Target, single-stranded DNA-binding protein: MNKVILVGRLAQDPEVRYTQTGKAVASFNLAVNRYVSQGQQQTDFIPIVAWERLAETCGNNLTKGQRILVEGRLQIRSYETADGQKRRVAEVVALSIEFLERKQTAAAGGGSGSSFDVSSIGSDVFPPEEEIPF

Starting binder, a 64-residue minibinder: SEEEERRREFDAFAAQAGVLAEALLGERAGQRAVQVFERRARDRPPEEVFREVMDEFMRRLERQ

The site lay mostly on the target's β-strands. The binder's first helix ran from target F45 past S27 and N29 to V25, V49 and W51. Its second helix met target Y79 and T81, and its third faced target E15 and R17. All structures and binding effects here were computed, and none was measured.

## Round 1

The edits were L24→D + G30→Y + Q31→V + E38→Q. Binder L24 had rested on target R17, T19 and V25, while G30 grazed Y79. Binder Q31 and E38 had hydrogen-bonded to the target backbone nearby, and E38 paired with target R87. The modelled interaction got much weaker, with no reliable pose. Replacing a hydrophobic contact with a charge may have been costly.

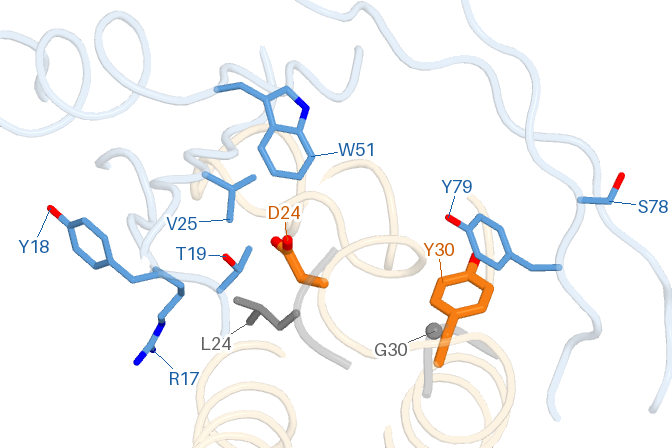
L24→D + G30→Y laid onto the earlier pose near target R17, V25 and Y79, with old side chains gray, new ones orange and target residues blue. Only one of the repeated predictions is pictured each time, with dashes for its possible hydrogen bonds; the text goes by what most predictions agree on, which may be fewer bonds.

## Round 2

E9→K + A12→S + F13→W + A15→V changed the first helix where it touched target F45, N29, Q12 and V89. The set was predicted to be harmful. Binder S12 hydrogen-bonded to target N29, and both S12 and V15 reached target P47. These added contacts did not explain the decline.

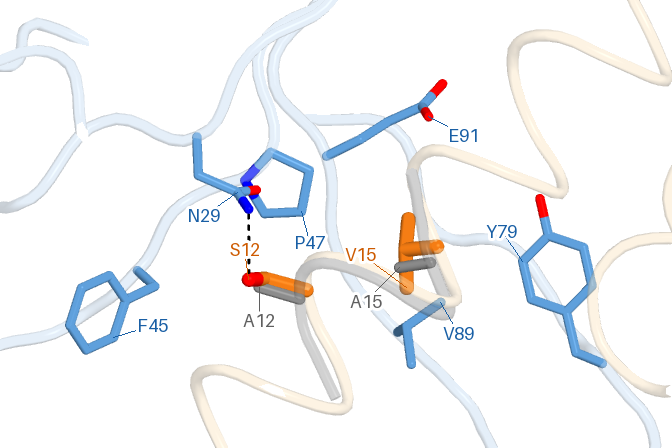
A12→S + A15→V beside target N29, F45, P47 and V89.

## Round 3

In A15→M + L24→E + E47→G + F50→Y, binder A15 had touched target V89, L24 the R17/T19/V25 patch and F50 target E15; binder E47 was peripheral. Predicted binding fell sharply, and the binder could not be placed with confidence. An acid at 24 was again a suspect.

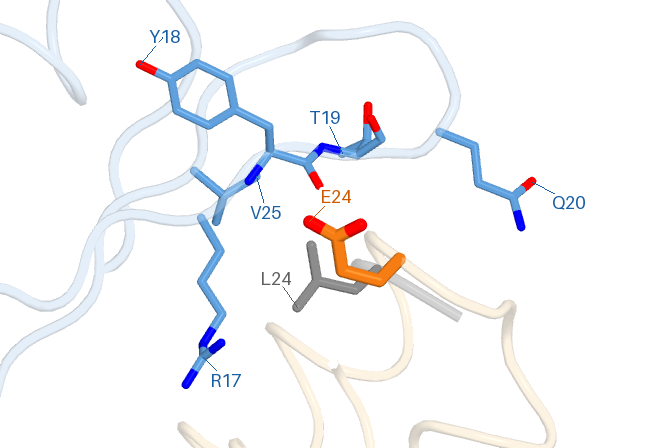
L24→E near target R17, T19 and V25.

## Round 4

Next came E5→R + L20→M + E22→D + V34→P. Binder E5 had contacted target T43 and F45, L20 lay against E15 and V25, E22 paired with R77, and V34 touched Y79. The modelled interaction got much stronger, and this became the current lead.

Binder M20 now spanned target R17, V25 and S27, while D22 kept the salt bridge and also leaned on target R77. Binder R5 and P34 retained their predecessors' partners. Along the second helix, hydrogen bonding to the target backbone shifted from binder Q31 to Q35. Flexible methionine may have fitted the sheet better than branched leucine, though no edit was isolated.

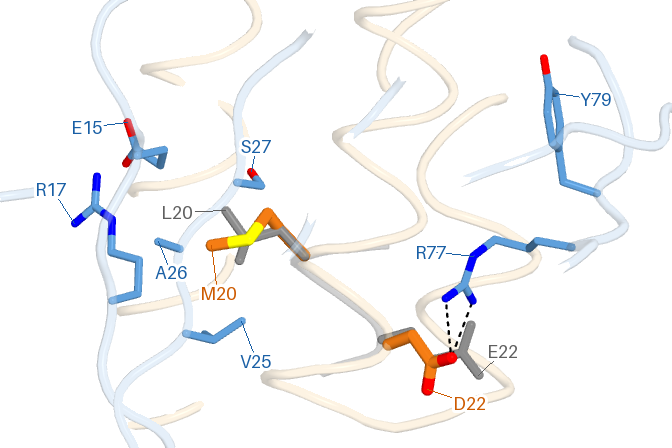
L20→M + E22→D with target R17, V25, S27 and R77.

## Round 5

L24→F + P34→A + Q35→H + R51→L altered the binder's contacts with target R17/T19, Y79, T81/A82 and E15, respectively. The combination was predicted to be very harmful and gave no dependable pose. Leucine at 51 could not keep the salt bridge to target E15, and a ring may have fitted poorly at 24.

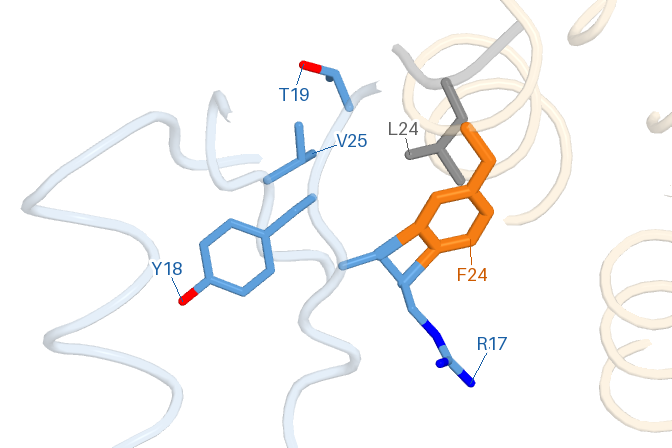
L24→F beside target R17, T19 and V25.

## Round 6

The edits were E9→N + D11→Y + Q16→N + V19→M. Binder E9 had touched target F45, D11 paired with R87, and V19 sat against V49 and E91. Binder Q16 had hydrogen-bonded to target Q12, S27 and N29 and touched F28. The modelled interaction weakened. Binder Y11 lay against target R87, M19 added P47, and N16 kept S27 and N29 but lost Q12 and F28. Asparagine was perhaps too short to cover this surface.

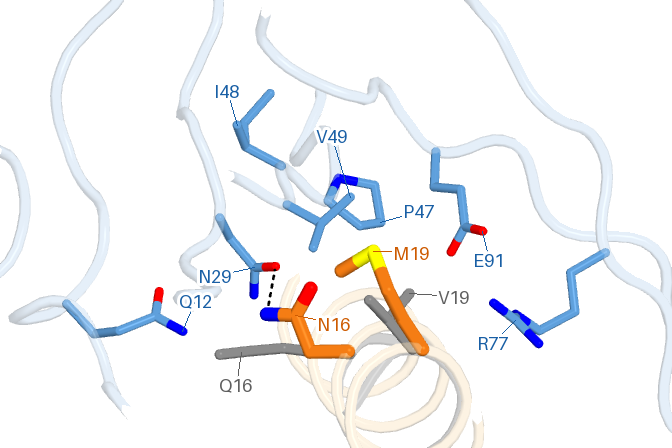
Q16→N + V19→M among target Q12, N29, P47 and V49.

## Round 7

E4→I + A14→W + E47→K + L61→F changed three marginal binder positions plus L61, which had touched target T19 and Q20. A large predicted loss followed, leaving the pose uncertain. The old contacts offered little explanation.

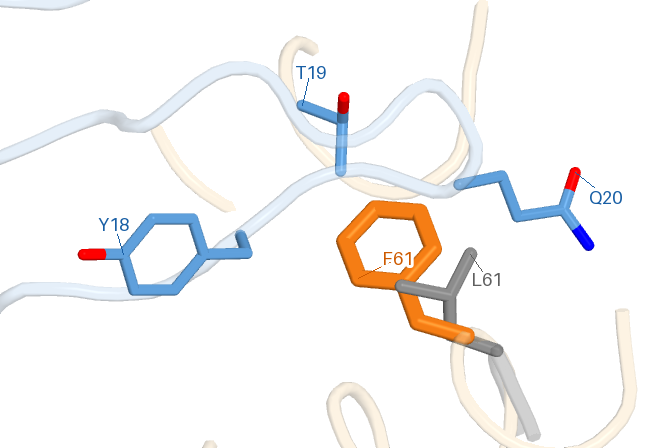
L61→F laid onto the earlier pose by target Y18, T19 and Q20.

## Round 8

Before E4→Y + R8→K + V19→Y + Q35→K, binder E4 had skimmed target Q42, and R8 and Q35 had hydrogen-bonded to the backbone of target T43 and T81. Binder V19 adjoined target V49 and E91. The edits were predicted to be very harmful. Binder K8 paired with target D44 but sat near positively charged R34, K35 lost target T81, and Y19 reached target R77 and hydrogen-bonded to W51. Despite those new contacts, tyrosine may have suited position 19 less well than compact valine.

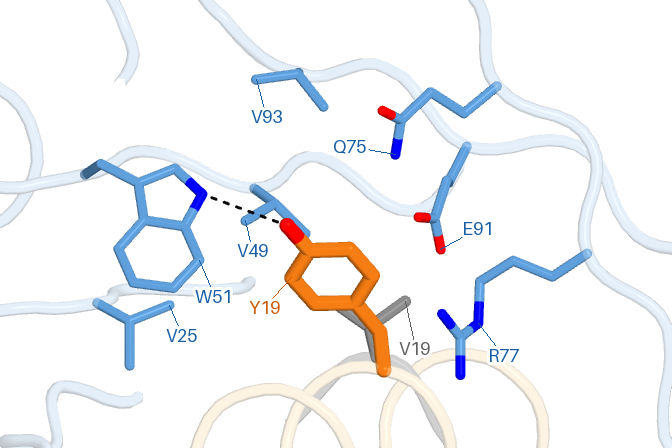
V19→Y near target V49, W51, R77 and E91.

## Round 9

A12→L + Q16→S + M20→Y + L24→N rewrote the first helix's face along target F45, N29, S27, V25 and R17. The modelled interaction became far weaker, without a trustworthy pose. Shortening 16, putting a rigid ring at 20 and making 24 polar could each have spoiled the fit.

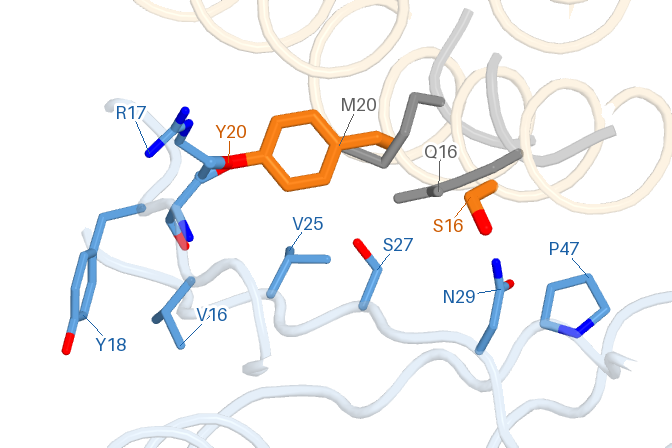
M20→Y + Q16→S near target R17, V25, S27 and N29.

## Round 10

In L24→F + Q31→L + R39→K + F50→Y, binder L24 had contacted target R17 and T19, and F50 target E15. Binder Q31 and R39 only brushed the target. Predicted binding dropped steeply, and no clear pose emerged. Both aromatic edits had appeared in earlier losses, so either might have contributed.

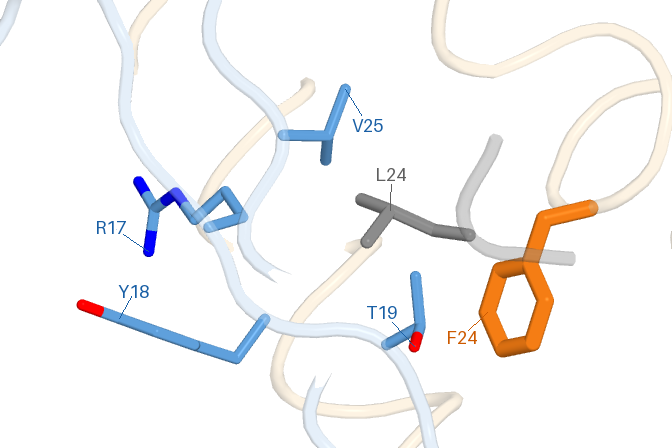
L24→F laid onto the earlier pose by target R17, T19 and V25.

## Round 11

D11→E + V19→T + M20→F + P34→V changed the binder residues facing target R87, V49/E91, R17/V25/S27 and Y79, respectively. This was predicted to be strongly harmful. Binder E11 lost the salt bridge, T19 hydrogen-bonded to target Y79 and E91, and F20 added target E15 and A26. Binder V34 still touched Y79, while R5 lost target T43. The new hydrogen bonds may not have repaid the cost of shielding a hydroxyl from water.

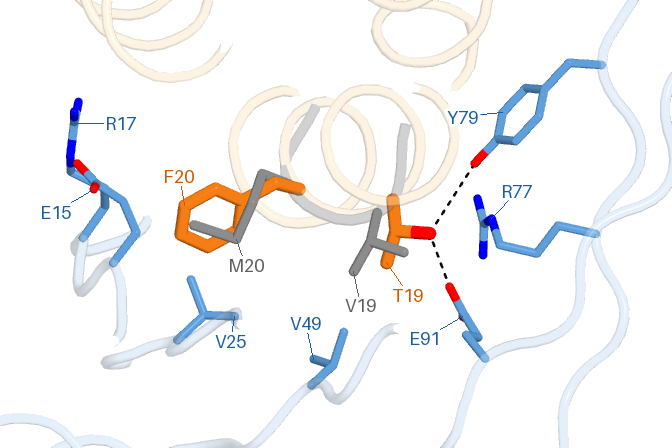
M20→F + V19→T with target E15, R17, Y79 and E91.

## Round 12

The set was R8→Q + Q16→Y + L24→Y + Q31→L. Binder R8 had engaged target T43 and F45, Q16 the surface around S27, and L24 R17 and T19; binder Q31 was marginal. The modelled interaction weakened greatly and the placement was unreliable. Tyrosine may have been too bulky at 16, 24 or both.

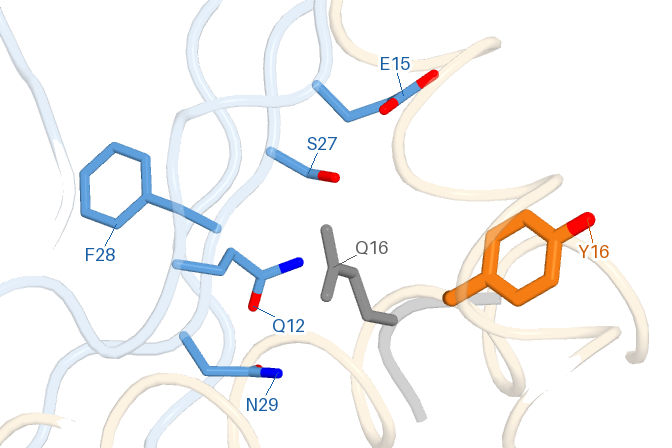
Q16→Y laid onto the earlier pose by target Q12, S27, F28 and N29.

## Round 13

For D11→Y + A23→W + L24→D + P34→M, the old binder residues had met target R87, V25/W51, R17/T19 and Y79, in that order. The predicted harm was large, with no settled pose. Aspartate at 24 was again a plausible cause, which left tryptophan at 23 hard to judge.

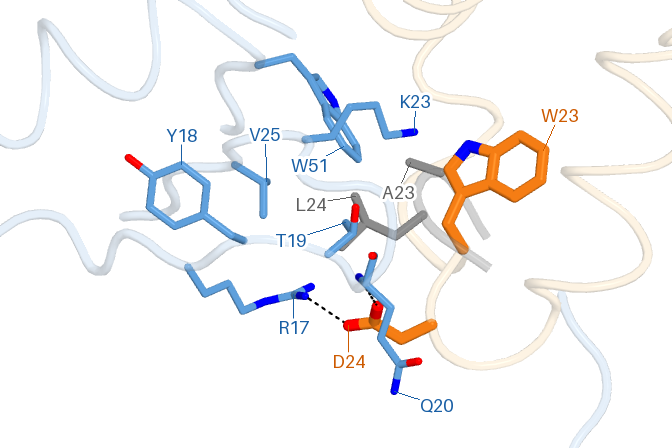
A23→W + L24→D near target R17, T19, V25 and W51.

## Round 14

The edits were R7→E + R8→Q + E9→D + V19→A. Binder R7 had sat near like-charged target R87, R8 and E9 had lain against target F45, and V19 against V49 and E91. The modelled interaction got far weaker and lacked a credible pose. Shorter side chains at 8, 9 and 19 may have lost more than removing the repulsion gained.

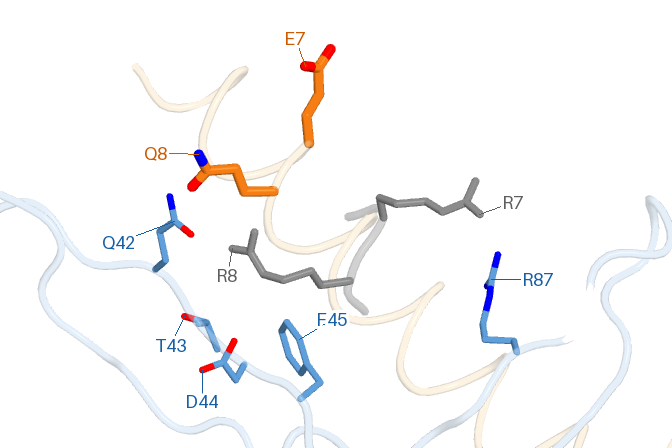
R8→Q + R7→E laid onto the earlier pose by target T43, F45 and R87.

## Round 15

Q16→Y + V19→E + A23→V + E47→M replaced binder residues touching target S27/N29, V49/E91 and V25/W51, plus peripheral E47. They were predicted to be very harmful, and the pose was unresolved. Besides the ring at 16, an acid at 19 facing target E91 was a likely liability.

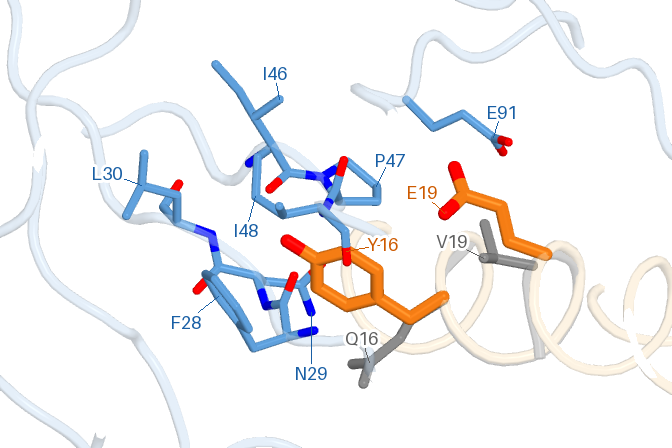
Q16→Y + V19→E laid onto the earlier pose by target F28, N29 and E91.

## Round 16

Before R5→K + R7→N + E38→Q + R39→L, binder R5 had contacted target T43 and F45, and R7 lay near R87. Binder E38 had engaged target T81 and the A82 backbone, which R39 grazed. Predicted binding was much poorer, with no firm placement. Removing an acid near target R87 may have mattered, but the cause was unclear.

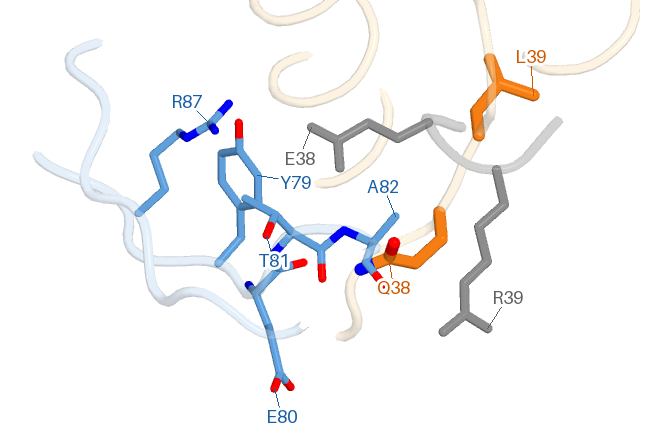
E38→Q + R39→L laid onto the earlier pose by target T81, A82 and R87.

## Round 17

In R7→T + Q16→Y + D22→F + Q64→R, binder R7 had neighboured target R87, Q16 bonded around S27, D22 paired with R77, and Q64 skimmed Q20. The modelled interaction fell off sharply, and no convincing pose remained. Losing the acid opposite target R77 may have compounded a poor fit at 16.

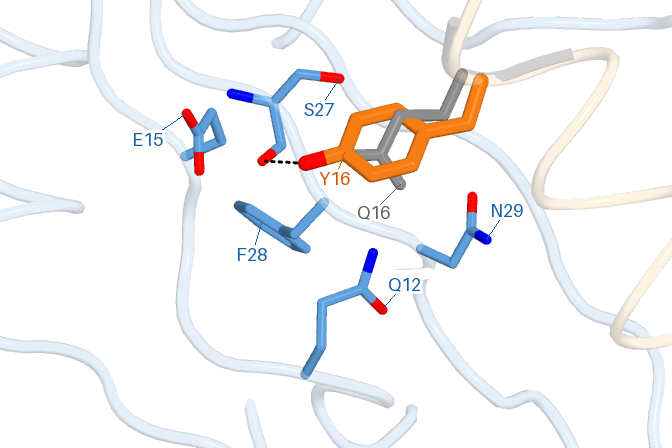
Q16→Y beside target Q12, S27, F28 and N29.

## Round 18

R5→Y + Q16→F + G18→L + V19→L changed binder contacts with target T43/F45, S27/N29 and V49/E91, along with G18's faint touch on R77. The set was predicted to be severely harmful, leaving the pose in doubt. Phenylalanine at 16 fared as tyrosine had, suggesting that the ring was a problem.

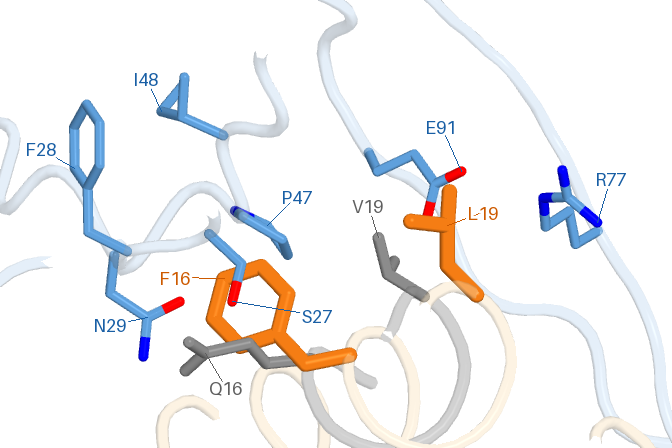
Q16→F + V19→L near target S27, N29, R77 and E91.

## Round 19

The edits were D11→I + A15→G + Q16→M + A23→F. Binder D11 had paired with target R87, A15 touched V89, Q16 hydrogen-bonded to Q12, S27 and N29, and A23 met V25 and W51. The modelled interaction got stronger, making this the current lead.

Binder F23 extended across target V25, V49, W51 and V93, plausibly covering a hydrophobic patch that alanine had left open. Binder M16 gave up the hydrogen bonds but still lay on target S27 and F28, so a long, flexible shape may have mattered more than polarity. Binder I11 rested against target R87, while G15 made only faint contact. No edit could be credited alone.

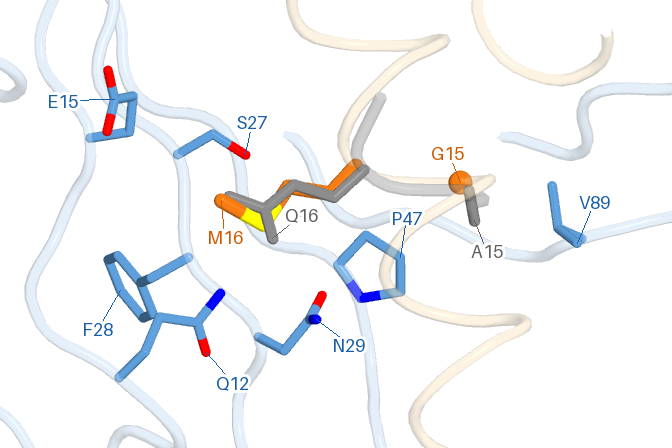
Q16→M + A15→G near target S27, F28, P47 and V89.

## What the predictions favored

The best design overall carried the edits of rounds 4 and 19, and its modelled interaction was confident and much stronger than at the start.

Final binder: SEEERRRREFIAFAGMAGVMADFLLGERAGQRAPQVFERRARDRPPEEVFREVMDEFMRRLERQ

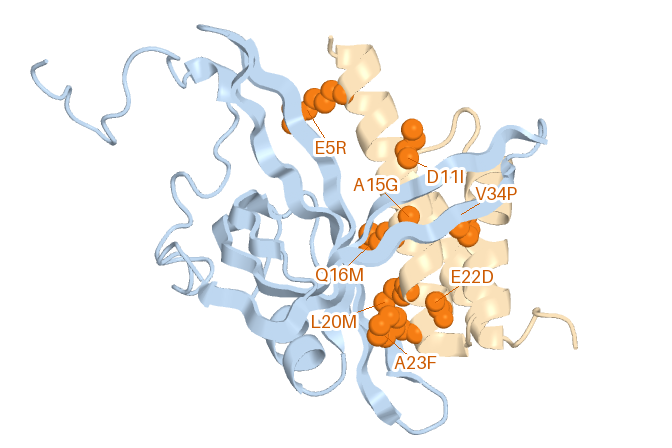
The final complex, with the target pale blue, the binder pale orange and side chains that differ from the start as orange spheres.

The predictions favored a hydrophobic stripe on the binder's first helix: flexible methionines at 16 and 20 over the target strand around S27, compact valine at 19 against V49, phenylalanine at 23 by W51, and leucine at 24 against R17 through T19. Binder R5, R8, E9 and A12 covered target F45, with R8 also bonding to the T43 backbone, while binder P34 and F50 rested on target Y79 and E15. Complementary charges bordered the stripe: binder D22 with target R77, E38 with R87, R51 with E15, and D55 with R17.

The predictions argued against rings or shorter side chains at binder position 16, rings at 20, and removing those charges. Every variant that replaced binder V19 or L24 also lost ground, even when it added contacts. Because edits always came in groups, these preferences remained inferences about each position.